# Nanobody side chains at a helical site on a Photorhabdus protein

An arginine projects from a helix of the target, a Photorhabdus luminescens subsp. laumondii TTO1 protein, with acidic and hydrophobic residues nearby. The binder is a nanobody (VHH). All structures and outcomes here are computed: plausible predictions that no experiment has checked.

Target sequence: MINEQDIYERIKQVLANAPRNQYTAELHLQMIKYADELKNITAKDFCEGVGLTQSFGTEFSKMRNLTQRLKTAGLNTDLL

Starting nanobody: EVQLVESGGGLVQAGGSLRLSCVASGITDDLDVMAWYRQPPGNERDWVATIFSDGTKYADSVKGRFTVSRDNAKNTLYLQMNSLEPEDTATYYCWDFRDRIWGQGTLVTVSS

Predicted structure:
């Protein structure tokens, strides 16, 4: 439903504005924020879309897998 | 609480023009990445356009006819629709990527 390319572009925009010592933390938060919209996307496609090295593919998979349990525990992903 | 309210829809003849508004309330900063989607009767929601900090992207079907703009002082996103066709008939929604929220929609009907 939501265009995945627009999600990637927003993530790039957020990362460009992140403080230098918060880049990876912000990336992980954005992976969690959009996990539901990106549930059918491969880690490879995610990395290519955001412009990340493929080593971040494992992190994408981990953050997506954590998201449902974090939401069940009370995390509101809209606020990330 | 963030809310989006679309307005400006109505009945218009083919070839005509219409401007839609999407007013955001409850936000503390300027508008972020925003999009227009539309849902034709009996169909799924289709992407129309997305506005980023550095530009706007349009679906091929509306390119050259529709223009997105924003007024951050009014927290309002606009969709200017020109050269309307019956195929543009739909309920139009704005979407906020930052707050992950839809508006309630505004109906546009284009008669031949």
């Amino acid at each position: 439903m939501i265009n995945e390319q627009d999600i990637y572009e927003r993530i790039k925009q957020v990362l460009a504005n992140a403080p230098r010592n918060q880049y990876t933390a912000e990336l992980h938060l954005q992976m969690i924020k959009y996990a539901d919209e990106l549930k059918n996307i491969t880690a490879k496609d995610f990395c290519e879309g955001v412009g990340l090295t493929q080593s971040f593919g494992t992190e994408f998979s981990k953050m997506r897998n954590l998201t449902q349990r974090l939401k069940t525990a009370g995390l509101n992903t809209d606020l990330l | 609480e963030v809310q989006l309210v679309e307005s400006g829809g109505g009945l218009v003849q083919a070839g005509g023009s219409l401007r839609l508004s999407c007013v955001a309330s409850g936000i503390t900063d300027d508008l972020d990445v925003m999009a227009w989607y539309r849902q034709p009767p009996g169909n799924e929601r289709d992407w129309v356009a997305t506005i980023f900090s550095d530009g706007t992207k349009y679906a091929d079907s509306v390119k050259g006819r529709f223009t997105v703009s924003r007024d951050n002082a009014k927290n309002t996103l606009y969709l200017q629709m020109n050269s309307l066709e019956p195929e543009d008939t739909a309920t139009y929604y704005c979407w906020d990527f930052r707050d992950r929220i839809w508006g309630q929609g505004t109906l546009v009907t284009v008669s031949s």

Numbering runs sequentially along each chain, without an antibody scheme. In the starting model, the target's Arg10 meets the binder's Asp32 and Val33 from CDR1, and Phe97 and Arg98 from CDR3. CDR2 lies against target Asp6, Glu9 and Gln13, while framework residues cover Ile2. Each candidate carries one swap and is compared with the parent, the best design so far.

## Lysine in place of Arg100

With lysine in place of Arg100 in CDR3, the candidate outperforms the parent in silico by a wide margin. Arginine packs against target Lys33 and Tyr34, forms salt bridges with Glu37 and Asp78, and hydrogen-bonds to Thr77. Lysine keeps the packing and salt bridges, gives up Thr77, and adds a hydrogen bond to the Lys33 backbone and packing against Asp78. Its compact charged tip may fit this acidic patch better. Lys100 is carried forward.

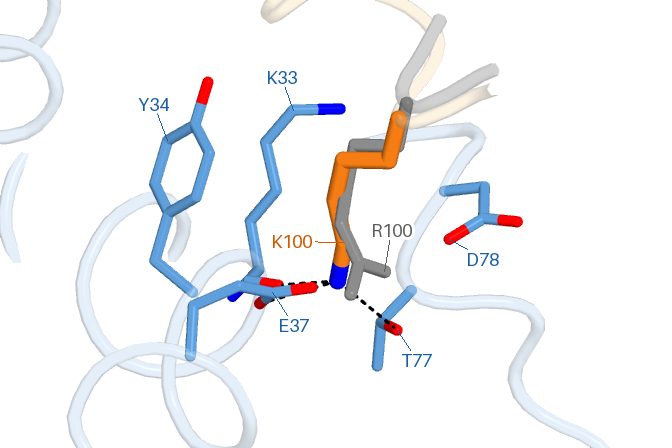
Lysine (new, orange) in place of Arg100 (old, gray), with target Lys33, Tyr34, Glu37, Thr77 and Asp78 in blue. Dashes in these pictures mark polar contacts in a single prediction; the text follows the consensus of the predictions, so the two can differ.

## Asparagine in place of Lys100

The predicted effect of asparagine in place of Lys100 is strongly negative. The model cannot place this binder reliably. Short and neutral, asparagine presumably cannot replace lysine's salt bridges to target Glu37 and Asp78.

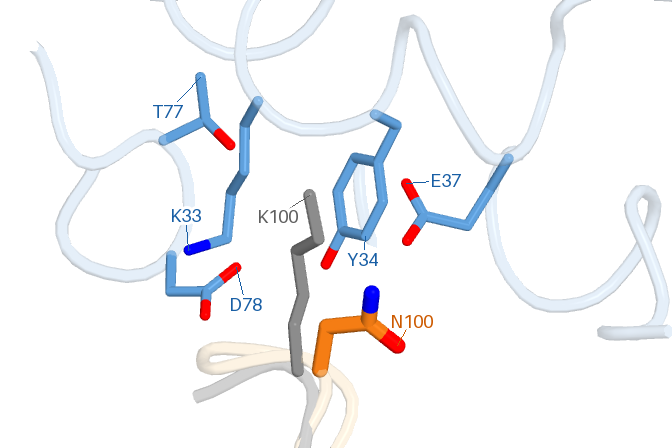
Asparagine in place of Lys100, overlaid on the parent's pose near target Glu37 and Asp78.

## Glycine in place of Ser53

Glycine in place of Ser53 in CDR2 underperforms badly in silico. Serine hydrogen-bonds to target Gln13, whereas the glycine candidate has no dependable docking arrangement. Removing the side chain altogether may leave the loop too flexible to meet the helix.

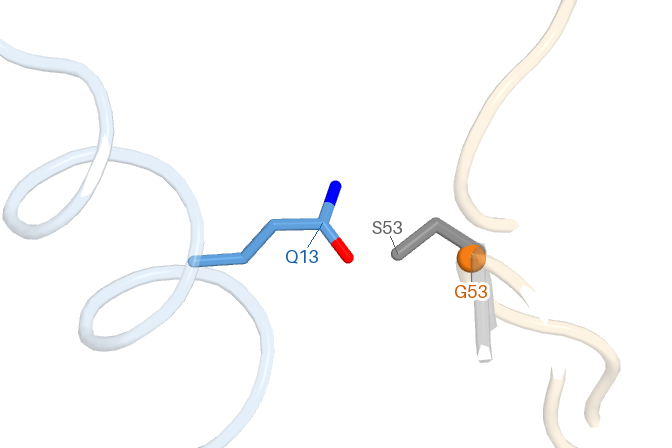
Glycine in place of Ser53, overlaid on the parent's pose beside target Gln13.

## Methionine in place of Lys100

Methionine in place of Lys100 has a large negative predicted effect, and the binder's position becomes uncertain. Methionine has roughly the length to pack against target Lys33 and Tyr34, but offers Glu37 and Asp78 no charge. Reach alone appears insufficient.

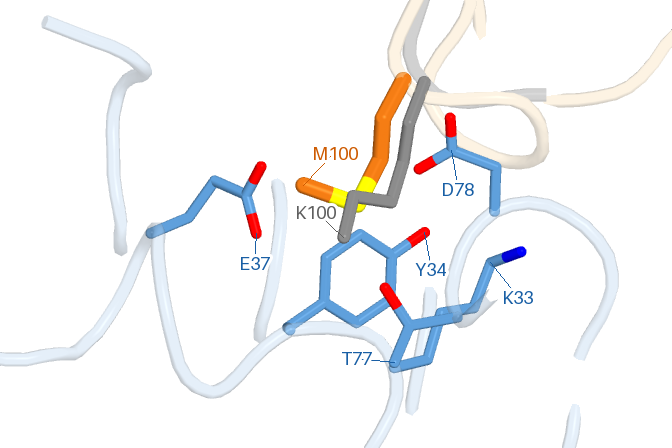
Methionine in place of Lys100, overlaid on the parent's pose among target Lys33, Tyr34, Glu37 and Asp78.

## Histidine in place of Phe97

Given histidine in place of Phe97 in CDR3, the candidate greatly underperforms in silico. Phenylalanine packs against target Ile2, Asp6, Ile7 and Arg10, and its backbone hydrogen-bonds to Tyr34. Histidine yields no trustworthy complex. Its smaller, polar ring is probably a poor partner for the isoleucines.

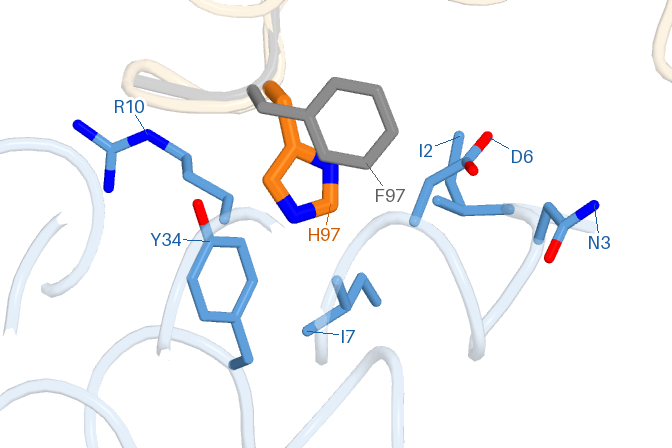
Histidine in place of Phe97, overlaid on the parent's pose near target Ile2, Asp6, Ile7, Arg10 and Tyr34.

## Serine in place of Asp32

For serine in place of Asp32 in CDR1, the predicted effect is sharply negative. Aspartate forms a salt bridge with target Arg10; serine makes no lasting contact. The binder's Lys100 gains packing against target Glu37, but its Arg98 now sits close to the like-charged Arg10. The acid likely both holds the target's arginine and offsets the positive charge around it.

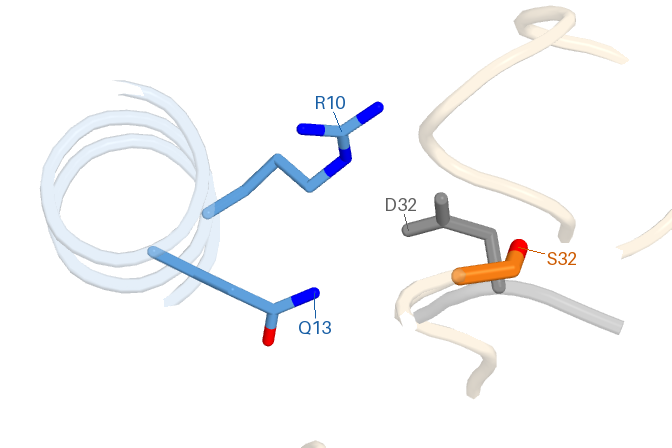
Serine in place of Asp32, with target Arg10 and Gln13.

## Glutamine in place of Asp32

Glutamine in place of Asp32 heavily underperforms the parent in silico. The salt bridge to target Arg10 gives way to a glancing contact with Gln13. Binder Ser53 also loses a hydrogen bond to Gln13, though Lys100 gains packing on Glu37. A longer polar side chain seems no substitute for the charge.

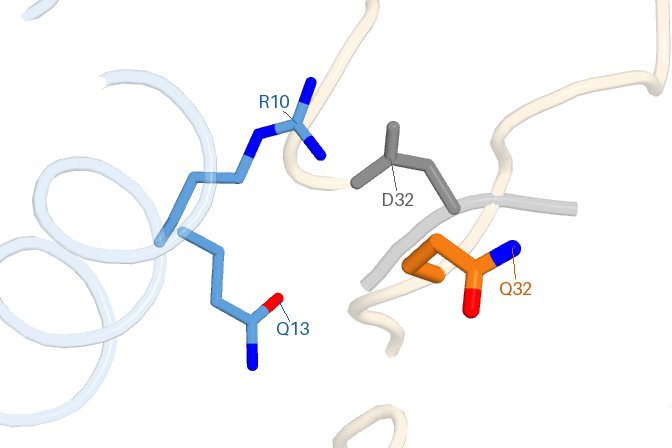
Glutamine in place of Asp32, beside target Arg10 and Gln13.

## Tryptophan in place of Asp99

The predicted effect of tryptophan in place of Asp99 in CDR3 is positive. Aspartate only grazes target Asp78, while tryptophan packs against Leu79. The gain plausibly comes from covering a hydrophobic side chain, and perhaps from removing an acid near another acid. It arrives even though binder Arg98 now lies close to the positive charge of target Arg10. The parent from here carries Trp99 and Lys100.

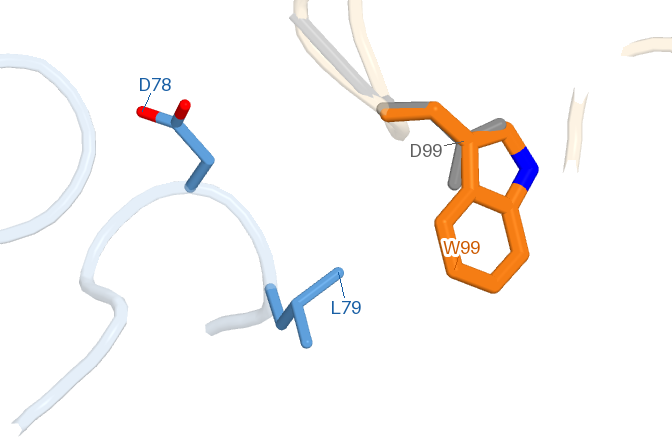
Tryptophan in place of Asp99, with target Asp78 and Leu79.

## Asparagine in place of Ser53

Asparagine in place of Ser53 has an essentially neutral predicted effect. Serine hydrogen-bonds to target Gln13 through both backbone and side chain; asparagine keeps the backbone bond and packs against Gln13. The hydroxyl therefore looks dispensable, suggesting that glycine's cost comes from having no side chain at all. Ser53 stays.

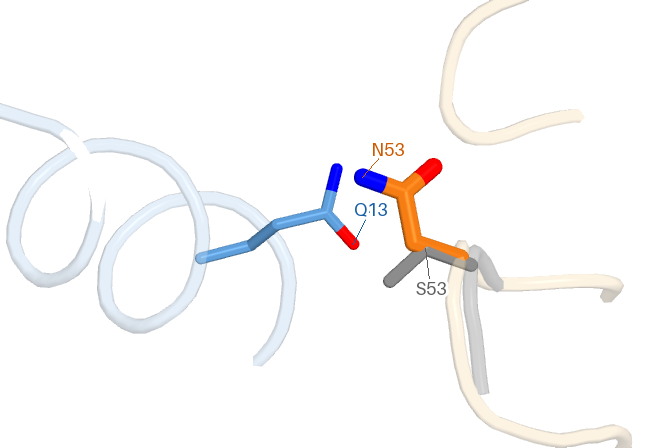
Asparagine in place of Ser53, next to target Gln13.

## Histidine in place of Arg98

With histidine in place of Arg98 in CDR3, the candidate underperforms in silico. Both residues hydrogen-bond to target Lys33 through their backbone. Histidine trades arginine's packing against target Arg10 for a hydrogen bond and removes the close pairing of like charges. That sounds favorable, so the contacts do not readily explain the result, although the lost packing may matter.

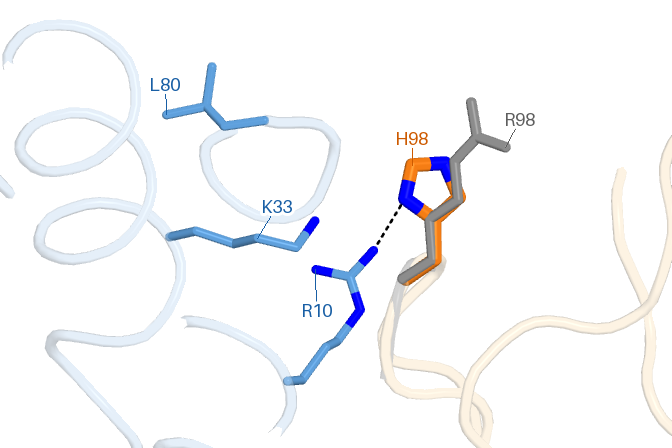
Histidine in place of Arg98, with target Arg10, Lys33 and Leu80.

## Tyrosine in place of Asp32

Tyrosine in place of Asp32 gives a strongly negative predicted effect, with no convincing placement of the binder. An aromatic ring can stack against arginine, but here it apparently cannot stand in for the salt bridge to target Arg10.

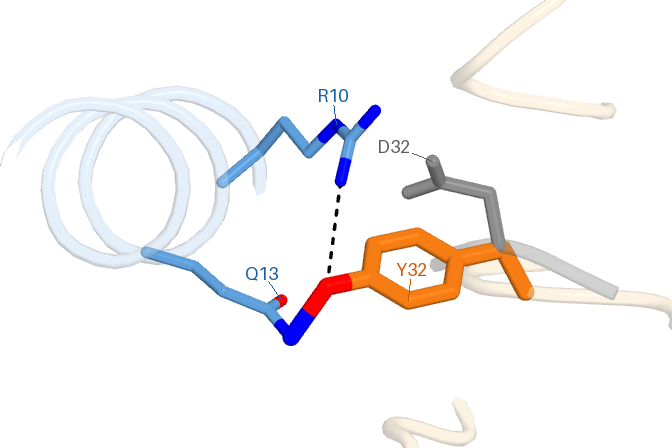
Tyrosine in place of Asp32, shown with target Arg10 and Gln13.

## Asparagine in place of Asp32

A candidate with asparagine in place of Asp32 underperforms by a large margin in silico. The salt bridge to target Arg10 disappears, and no stable contact replaces it. Binder Arg98 also stops packing on Arg10, and Lys100 on target Lys33. Because asparagine nearly matches aspartate in shape, this is the clearest sign that the charge matters.

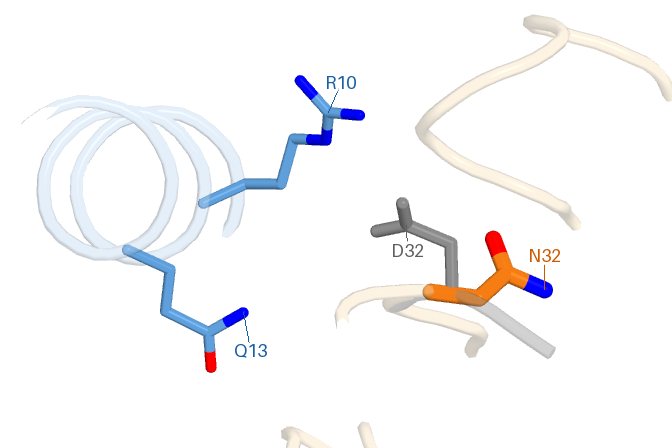
Asparagine in place of Asp32, near target Arg10 and Gln13.

## Isoleucine in place of Phe97

For isoleucine in place of Phe97, the predicted effect is large and negative. Isoleucine keeps the packing on target Asp6, Ile7 and Arg10 and the backbone bond to Tyr34. It adds packing on Tyr34 but no longer reaches Ile2. Elsewhere, binder Asp32 gains a hydrogen bond to Gln13, and Lys100 shifts its packing from Lys33 to Glu37. Hydrophobicity alone seems inadequate without the span of a phenyl ring.

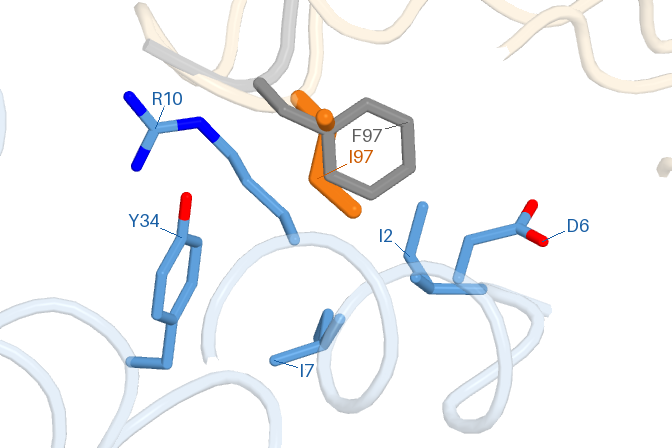
Isoleucine in place of Phe97, among target Ile2, Asp6, Ile7, Arg10 and Tyr34.

## Isoleucine in place of Lys100

Isoleucine in place of Lys100 severely underperforms in silico, leaving the arrangement of the complex unresolved. Branched and nonpolar, it probably leaves target Glu37 and Asp78 without the partner that lysine supplies.

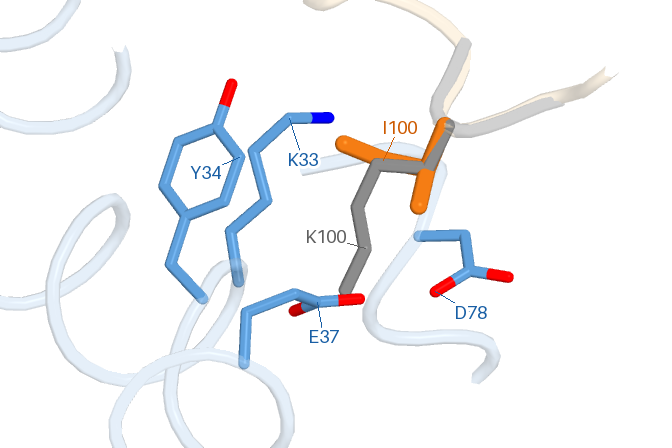
Isoleucine in place of Lys100, overlaid on the parent's pose near target Lys33, Tyr34, Glu37 and Asp78.

## Lysine in place of Phe97

The predicted effect is steeply negative with lysine in place of Phe97, and no reliable binding mode emerges. Lysine would remove the ring from target Ile2 and Ile7 and bring a positive charge near Arg10, both likely costs.

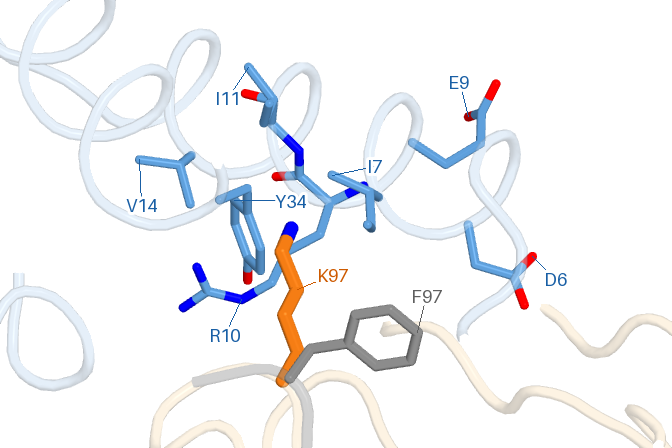
Lysine in place of Phe97, overlaid on the parent's pose near target Asp6, Ile7, Arg10 and Tyr34.

## Arginine in place of Lys100

Arginine in place of Lys100, now alongside Trp99, greatly underperforms the parent in silico. It retains the salt bridges to target Glu37 and Asp78, the packing on Lys33 and Tyr34, and the bond to the Lys33 backbone. It adds hydrogen bonding and packing with Thr77, but loses packing on Asp78 and brings its charge close to that of Lys33. The broader guanidinium group may suit this spot poorly despite its extra bonds.

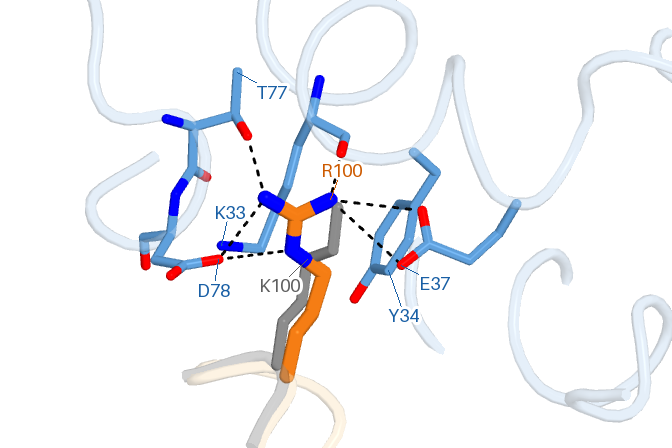
Arginine in place of Lys100, with target Lys33, Tyr34, Glu37, Thr77 and Asp78.

## The resulting design

The best design overall has tryptophan in place of Asp99 and lysine in place of Arg100. It far outperforms the starting nanobody in silico, and its interface is modelled with confidence.

Final nanobody: EVQLVESGGGLVQAGGSLRLSCVASGITDDLDVMAWYRQPPGNERDWVATIFSDGTKYADSVKGRFTVSRDNAKNTLYLQMNSLEPEDTATYYCWDFRWKIWGQGTLVTVSS

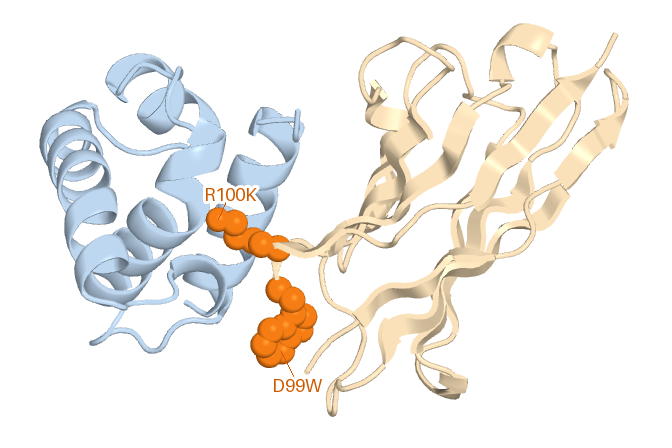
The whole final complex, with the target pale blue, the binder pale orange, and Trp99 and Lys100 as orange spheres.

## What the predictions favor

The predictions favor a binder that meets each part of this site with matching chemistry. Aspartate at binder position 32 pairs with target Arg10. Phenylalanine at 97 spans Ile2, Asp6, Ile7 and Arg10. Lysine at 100 lies along Lys33 and Tyr34 and pairs with Glu37 and Asp78. Tryptophan at 99 adds hydrophobic packing on Leu79, arginine is preferred to histidine at 98, and either serine or asparagine serves at 53, facing Gln13.

The binder's Tyr37, Trp95 and Trp102 cover target Ile2, and its Trp47, Thr50 and Phe52 meet Asp6, but these positions are not varied, so their preferences remain unknown.

The choices to avoid, on these predictions, are a neutral residue at 32, glycine at 53, a smaller or charged side chain at 97, and either a neutral residue or the bulkier arginine at 100.